A binder for this site on a bacterial ArsR family transcriptional regulator faces a mixed chemical problem: a largely helical surface where nonpolar side chains lie among charged ones and glycines leave backbone exposed. All structures and binding effects described here are computed, not measured.

Target sequence: MLESLITSKTRLQLLLRFFTNPNNTAHLRQLAADFGESTNAVRVELKRLVDAKLLTHASQGRKIVYQANAAHPLFPDITSIVRKSLGIDKLVEMVLGGLGNVYLALLIGDYARGTDTGLIDIIIVGDVDQEYLRQLIELAESRIHRRIRPLVLGWEEYQSMGDRWKKEERVVLWETEKVLLGSERRSCE

Starting minibinder, the first parent: MSELDKLYQRAVRQIKNGDKEGFFKTFIEFNKEAFKKPEGIARGKRETKKLIKAFLAKEKAEAAAQ

Folding the sequences together gives this model.
């Protein structure tokens, strides 16, 4: 889909990488290695996106680190477009929206980095009927043409390991007020 | 007829008519309506399971007729 709108493969990969998870940061050599592209090709496209104010950059030691510009007027629109192209919007609507007892859901792995590898890893925290979840996933997979691999945790399991994934390695797909109150309670403990 | 009943019946008709994209849209709308409140979860799960089963059975039947 987006390949038809954005003819530069490198530019598309940059948009997917930075706008799927706005907390994601990366430097030139990392991006070139991840994309299988030359540093020159990536540098050209990074400059275009920085000049358009879609990315910001900062020095971190001897490296220049890039990140999505969350203040850009088009930031929410681009984020929505790239997540839709990865099938994340349908996963949220068809699976998470149909479960009923989900406290938190996190996108992790390749899809959290904007890489469309065909296997979506998610963590689901809640009191979840696993047979029902399997049925919802089967239907969603038929629509988005990707596999979905869930890891289901109870609330207590999550609390014991919930900070395991840093913000730059995960995307929050679903979050209830109970999670927000639990976070505040944890800080008071 | 409740909004949930209307959405359910629309989804059933869309399955029968082979309107897959219409069914997916109605399914999402049904979930939003059914899972608004905690007391709707049991009914929502029950009826969603029926819709999923009916959709997948229809797909199998169509594949067998090909």
């Amino acid at each position: 889909m987006l390949e038809s709108l954005i003819t530069s493969k490198t530019r598309l990969q940059l948009l997917l990488r930075f706008f799927t998870n706005p907390n994601n940061t990366a430097h030139l050599r990392q991006l070139a290695a991840d994309f299988g592209e030359s540093t020159n090709a990536v540098r050209v496209e990074l400059k275009r996106l920085v000049d358009a104010k879609l990315l910001t950059h900062a020095s971190q030691g001897r490296k220049i680190v890039y990140q999505a510009n969350a203040a850009h007027p088009l930031f929410p629109d681009i984020t929505s477009i790239v997540r839709k192209s990865l099938g994340i919007d349908k996963l949220v609507e068809m699976v998470l929206g149909g479960l009923g007892n989900v406290y938190l859901a996190l996108l992790i792995g390749d899809y959290a980095r904007g890489t469309d590898t065909g296997l979506i890893d998610i963590i689901i925290v809640g009191d979840v009927d696993q047979e029902y979840l399997r049925q919802l996933i089967e239907l969603a997979e038929s629509r988005i043409h990707r596999r979905i691999r869930p890891l289901v945790l109870g609330w207590e399991e999550y609390q014991s390991m919930g900070d395991r994934w840093k913000k730059e390695e995960r995307v929050v797909l679903w979050e209830t007020e109970k999670v927000l109150l639990g976070s505040e309670r944890r800080s008071c403990e | 007829m409740s909004e949930l009943d209307k959405l359910y019946q629309r989804a059933v008709r869309q399955i029968k008519n082979g309107d897959k994209e219409g069914f997916f849209k109605t399914f999402i709308e049904f979930n939003k309506e059914a899972f608004k409140k905690p007391e709707g979860i049991a009914r929502g799960k029950r009826e969603t399971k029926k819709l999923i089963k009916a959709f997948l059975a229809k797909e199998k039947a169509e594949a067998a007729a090909q």

## Trial 1: F35Q+L56E

With F35Q+L56E, engagement of the target is predicted to be impaired. In binder helix 2, Gln35 replaces a ring lying on target Gly98 with hydrogen bonds to the Gly97 and Gly98 backbone. In helix 3, Leu56 rests against target Glu138, where Glu56 brings a like charge, a plausible penalty. Binder Phe27 also loses target Met94.

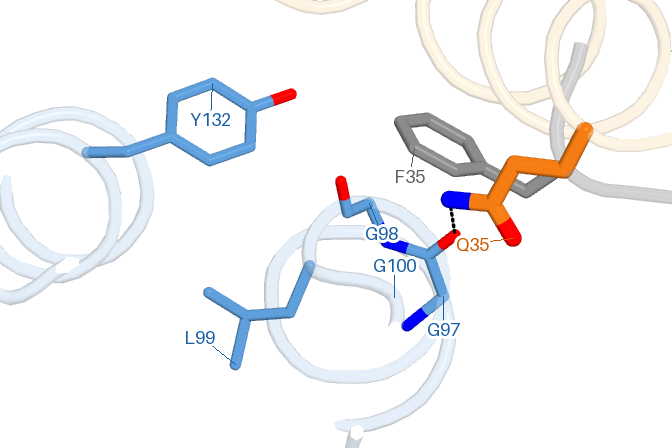
F35Q near target Gly97 and Gly98, with the old side chain gray, the new one orange and target residues blue. Throughout, dashed lines are the polar contacts of just the one model drawn; some don't hold up in repeat predictions, and the text doesn't count them.

## Trial 2: F23L+I52V

F23L+I52V strongly disfavors predicted binding. The parent's Phe23 touches target Leu139, while its Ile52 spans Gln135, Leu136 and Leu139. Shrinking both may loosen this nonpolar cluster, but the variant has no reliable placement to inspect.

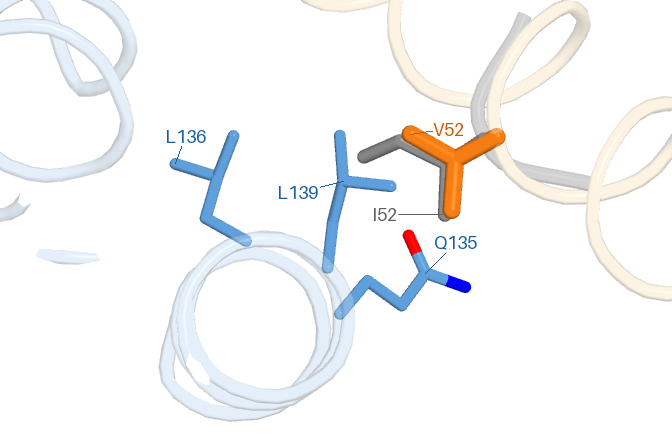
I52V, overlaid on the parent's pose, with target Gln135, Leu136 and Leu139.

## Trial 3: F55V

Swapping in F55V is expected to leave a much weaker binder. Phe55, in binder helix 3, covers target Leu139, and a short, branched valine probably cannot reach as far. No dependable complex emerges.

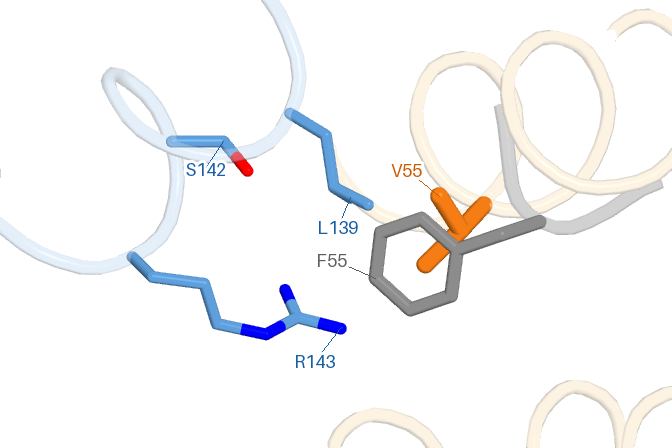
F55V with target Leu139, Ser142 and Arg143.

## Trial 4: F30H

Carrying F30H, the binder is predicted to bind better, and this variant becomes the parent. Neither side chain at this helix 2 position keeps steady contact with the target, so the effect is presumably indirect. Binder Glu21 now also packs against target Arg143, and Phe35 extends to Gly97.

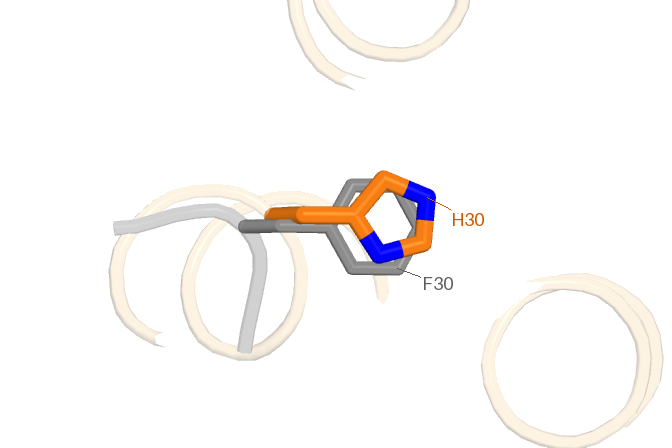
F30H, with no target residue close enough to draw.

## Trial 5: F23L+F35W

Predicted affinity for F23L+F35W drops sharply, and the docking becomes uncertain. The substitutions remove the binder's Phe23 ring from target Leu139 and enlarge the ring lying over Gly97, Gly98 and Gly100. Either could be responsible, though F23L now features in two large losses.

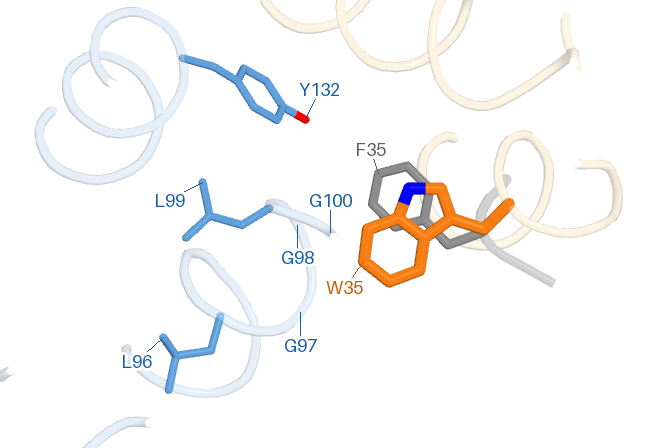
F35W with target Gly97, Gly98 and Gly100.

## Trial 6: G40N+K49T

G40N+K49T helps computed binding, and both substitutions carry forward. In binder helix 3, Lys49 leans on target Tyr132, whereas Thr49 sits against Gln135 and hydrogen-bonds to it, a natural pairing of hydroxyl and amide. Position 40 has no lasting target contact either way, but could still contribute. The packing gained in trial 4 disappears.

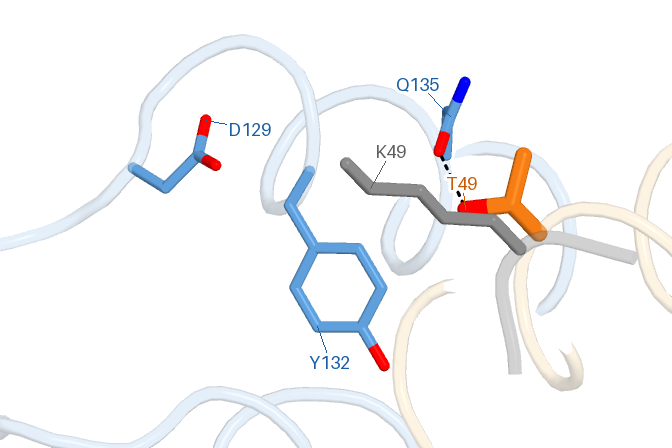
K49T with target Tyr132 and Gln135.

## Trial 7: F35N+L56K

Taking on F35N+L56K will likely weaken the interaction. Binder Asn35 trades contact with target Gly98 and Gly100 for a hydrogen bond to the Gly97 backbone, and Lys56 forms a salt bridge with Glu138. Binder Lys45 also pairs with Asp129, and Phe27 gains Met94. These favorable-looking contacts do not explain the decline.

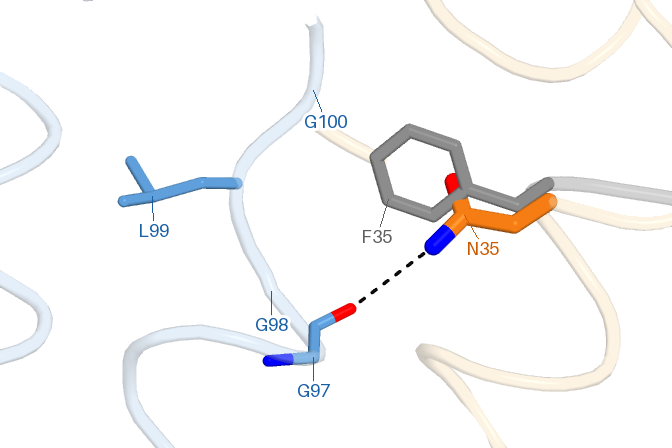
F35N with target Gly97, Gly98 and Gly100.

## Trial 8: F35Q+F55Y

F35Q+F55Y favors modelled binding and gives the new parent. Binder Gln35 leaves the ring's contacts with target Gly98 and Gly100 and hydrogen-bonds to the Gly97 backbone. Tyr55 keeps an aromatic ring on Leu139, and Lys45 gains a salt bridge to Asp129. Neither substitution is isolated, but the result suggests that L56E was the burden in trial 1.

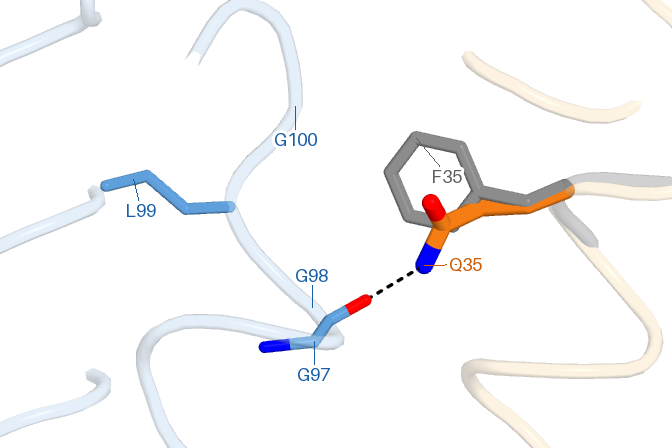
F35Q with target Gly97, Gly98 and Gly100.

## Trial 9: F27K

F27K is predicted to make a far weaker binder. Phe27 reaches from binder helix 2 to target Met94, Leu136 and Leu139, a nonpolar patch where a charge would be costly to bury. Lys27 instead lies against Gly97 and Gly98, with the binder docked differently.

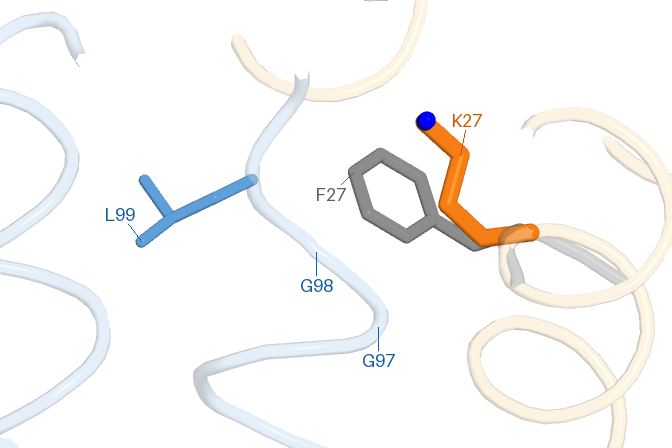
F27K with target Gly97 and Gly98, the old binder overlaid on the new pose.

## Trial 10: T49K+I52V

With T49K+I52V, the binder is expected to bind worse than the parent. Its Lys49 lies along target Tyr132 and Gln135 without threonine's hydrogen bond. Val52, one carbon shorter than isoleucine, keeps Gln135 and Leu139 but loses Leu136. Both losses may matter.

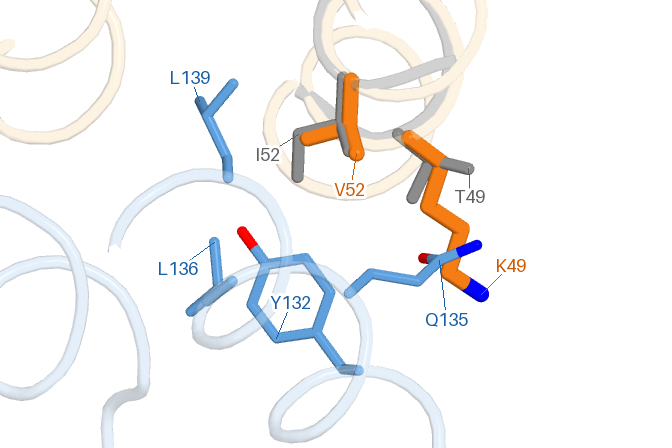
T49K+I52V with target Tyr132, Gln135, Leu136 and Leu139.

## Trial 11: K45L

Computed affinity falls steeply for K45L, with no trustworthy binding mode. Lys45, in binder helix 3, lays its chain against target Tyr132 and pairs its charge with Asp129, in a loop. Leucine is shorter and uncharged, so nonpolar bulk alone appears insufficient here.

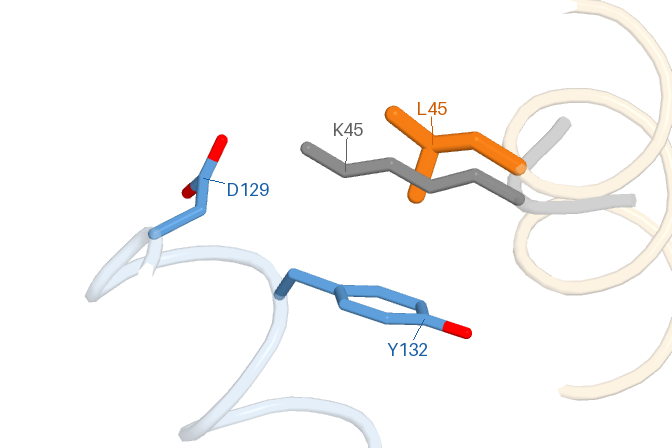
K45L with target Asp129 and Tyr132.

## Trial 12: I28W

I28W hurts predicted binding badly. Ile28, in binder helix 2, fits against target Glu93 and Met94. Trp28 hydrogen-bonds to Glu93 and touches Gly97 but gives up Met94. Binder Phe27 also loses Leu136, and Asn31 loses Gly98, suggesting that the large indole pries the helix away.

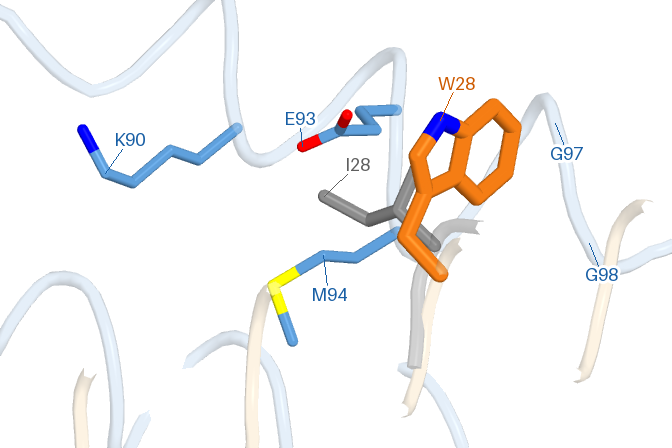
I28W with target Glu93, Met94 and Gly97.

## Trial 13: K45D+E59D

If the binder adopts K45D+E59D, engagement will likely be severely impaired. Asp45 puts a negative charge where lysine meets target Asp129 and Tyr132. Asp59 shortens the glutamate that hydrogen-bonds to target Ser142. The variant cannot be placed reliably, and trial 11 suggests that losing Lys45 could suffice.

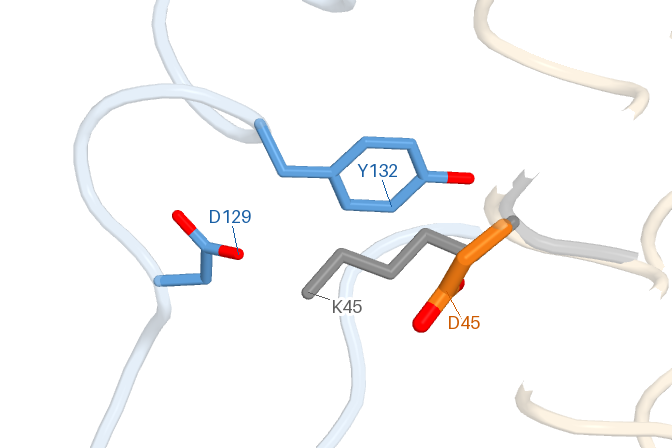
K45D, overlaid on the parent's pose, with target Asp129 and Tyr132.

## Trial 14: T48A

T48A has a roughly neutral influence on predicted binding, and the parent stays. Binder Ala48 touches target Tyr132 as threonine does, so the hydroxyl seems dispensable. Elsewhere, binder Gln35 gains a hydrogen bond to the Gly98 backbone, while Glu59 loses its bond to Ser142.

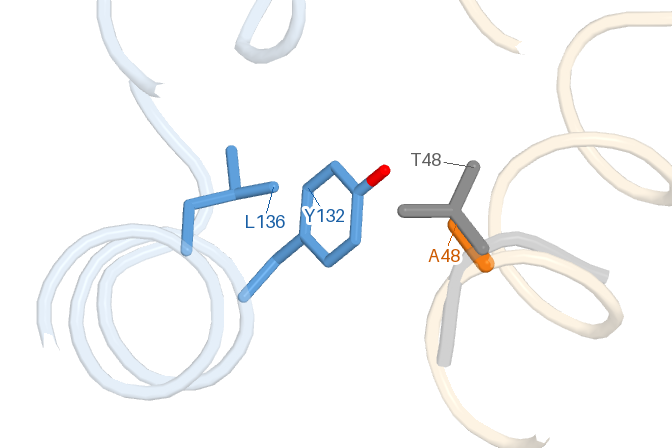
T48A with target Tyr132 and Leu136.

## Trial 15: T48M

Swapping in T48M leaves a much poorer binder in the prediction. Its Met48 still touches target Tyr132, and Gln35 again gains the Gly98 backbone bond, so the contacts offer no explanation. Since alanine is tolerated, there may simply be little room here.

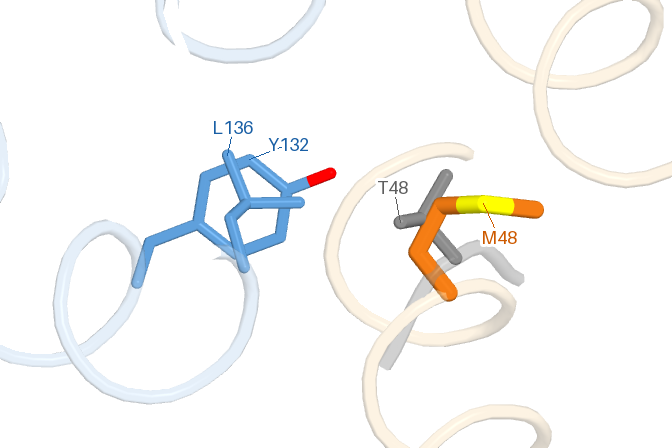
T48M with target Tyr132 and Leu136.

## Trial 16: F23M+L56Q

Carrying F23M+L56Q, the binder is modelled as weaker than the parent. Its Met23 only grazes target Leu139, which phenylalanine covers. Gln56 replaces leucine's packing against Glu138 with a hydrogen bond, and binder Glu59 loses Ser142. Thinner nonpolar contact at either position could be the cause.

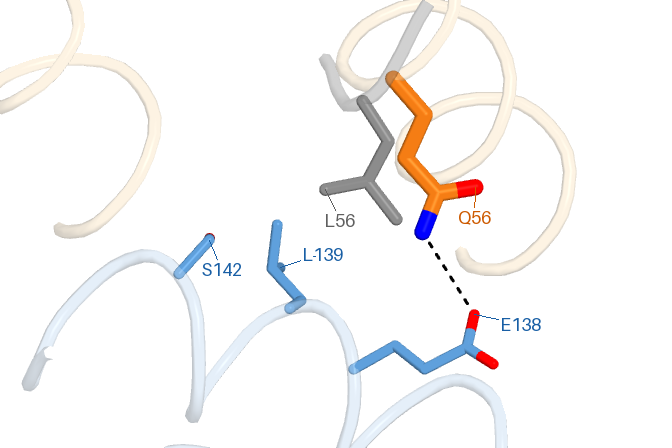
L56Q with target Glu138, Leu139 and Ser142.

## Trial 17: F24L+I52W

Predicted affinity for F24L+I52W goes far down, and no convincing complex forms. Leucine shrinks the binder side chain spanning target Met94, Leu139 and Arg143. Tryptophan may overfill the space that Ile52 occupies against Gln135, Leu136 and Leu139.

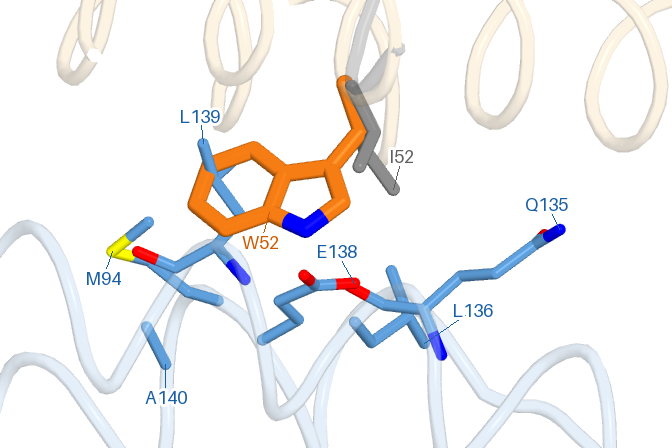
I52W, overlaid on the parent's pose, with target Gln135, Leu136 and Leu139.

## Trial 18: F24S

F24S neither helps nor hurts computed binding appreciably, so the parent keeps Phe24. Ser24 gives up the ring's packing on target Met94, Leu139 and Arg143 but hydrogen-bonds to Arg143. Binder Glu21 gains a salt bridge to Lys90, and Tyr55 reaches Arg143, perhaps compensating. This tolerance makes I52W the likelier problem in trial 17.

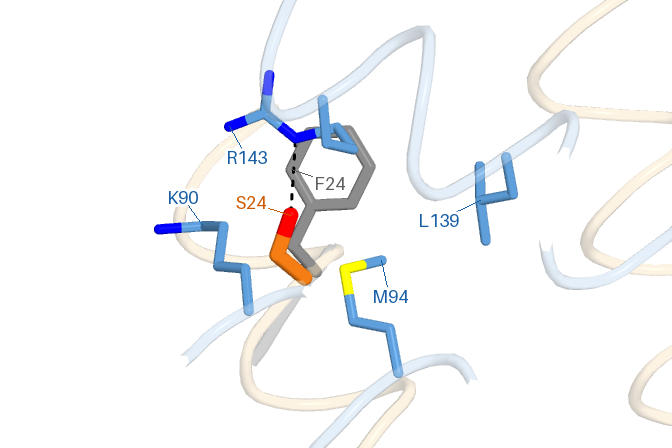
F24S with target Lys90, Met94, Leu139 and Arg143.

## What the target wants

The best design comes from trial 8 and carries F30H+F35Q+G40N+K49T+F55Y. It is predicted to bind far better than the start, with a confidently modelled interface.

Final sequence: MSELDKLYQRAVRQIKNGDKEGFFKTFIEHNKEAQKKPENIARGKRETTKLIKAYLAKEKAEAAAQ

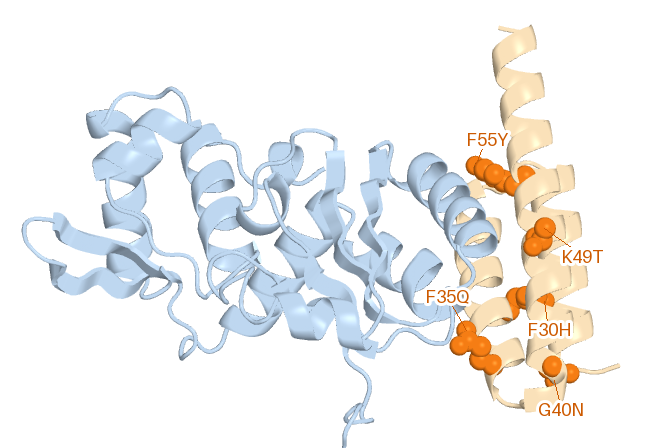
The final complex, with the target pale blue, the binder pale orange and side chains that differ from the start as orange spheres.

The predictions favor well-fitted nonpolar cover over target Met94, Leu136 and Leu139. On the binder, that means Phe27, an aromatic ring at 55 and medium-sized isoleucines at 28 and 52. Phe23 and Leu56 also look worth keeping, although they, like Ile52, change only in paired substitutions. Position 24 accepts serine as well as phenylalanine.

Around this core, the models favor binder Lys45 against target Asp129 and Tyr132, with a small residue at 48. The best design also pairs binder Gln35 with the Gly97 backbone, Thr49 with Gln135, Glu21 with Arg143 and Glu59 with Ser142, though none of these bonds is shown to help alone. It retains His30 and Asn40 away from the contact surface.

The predictions argue against charge at binder position 27, valine at 55, loss of Lys45, and extra bulk at 28, 48 and probably 52. They also warn against trading snug packing for a new hydrogen bond or salt bridge, which often accompanies weaker computed binding here.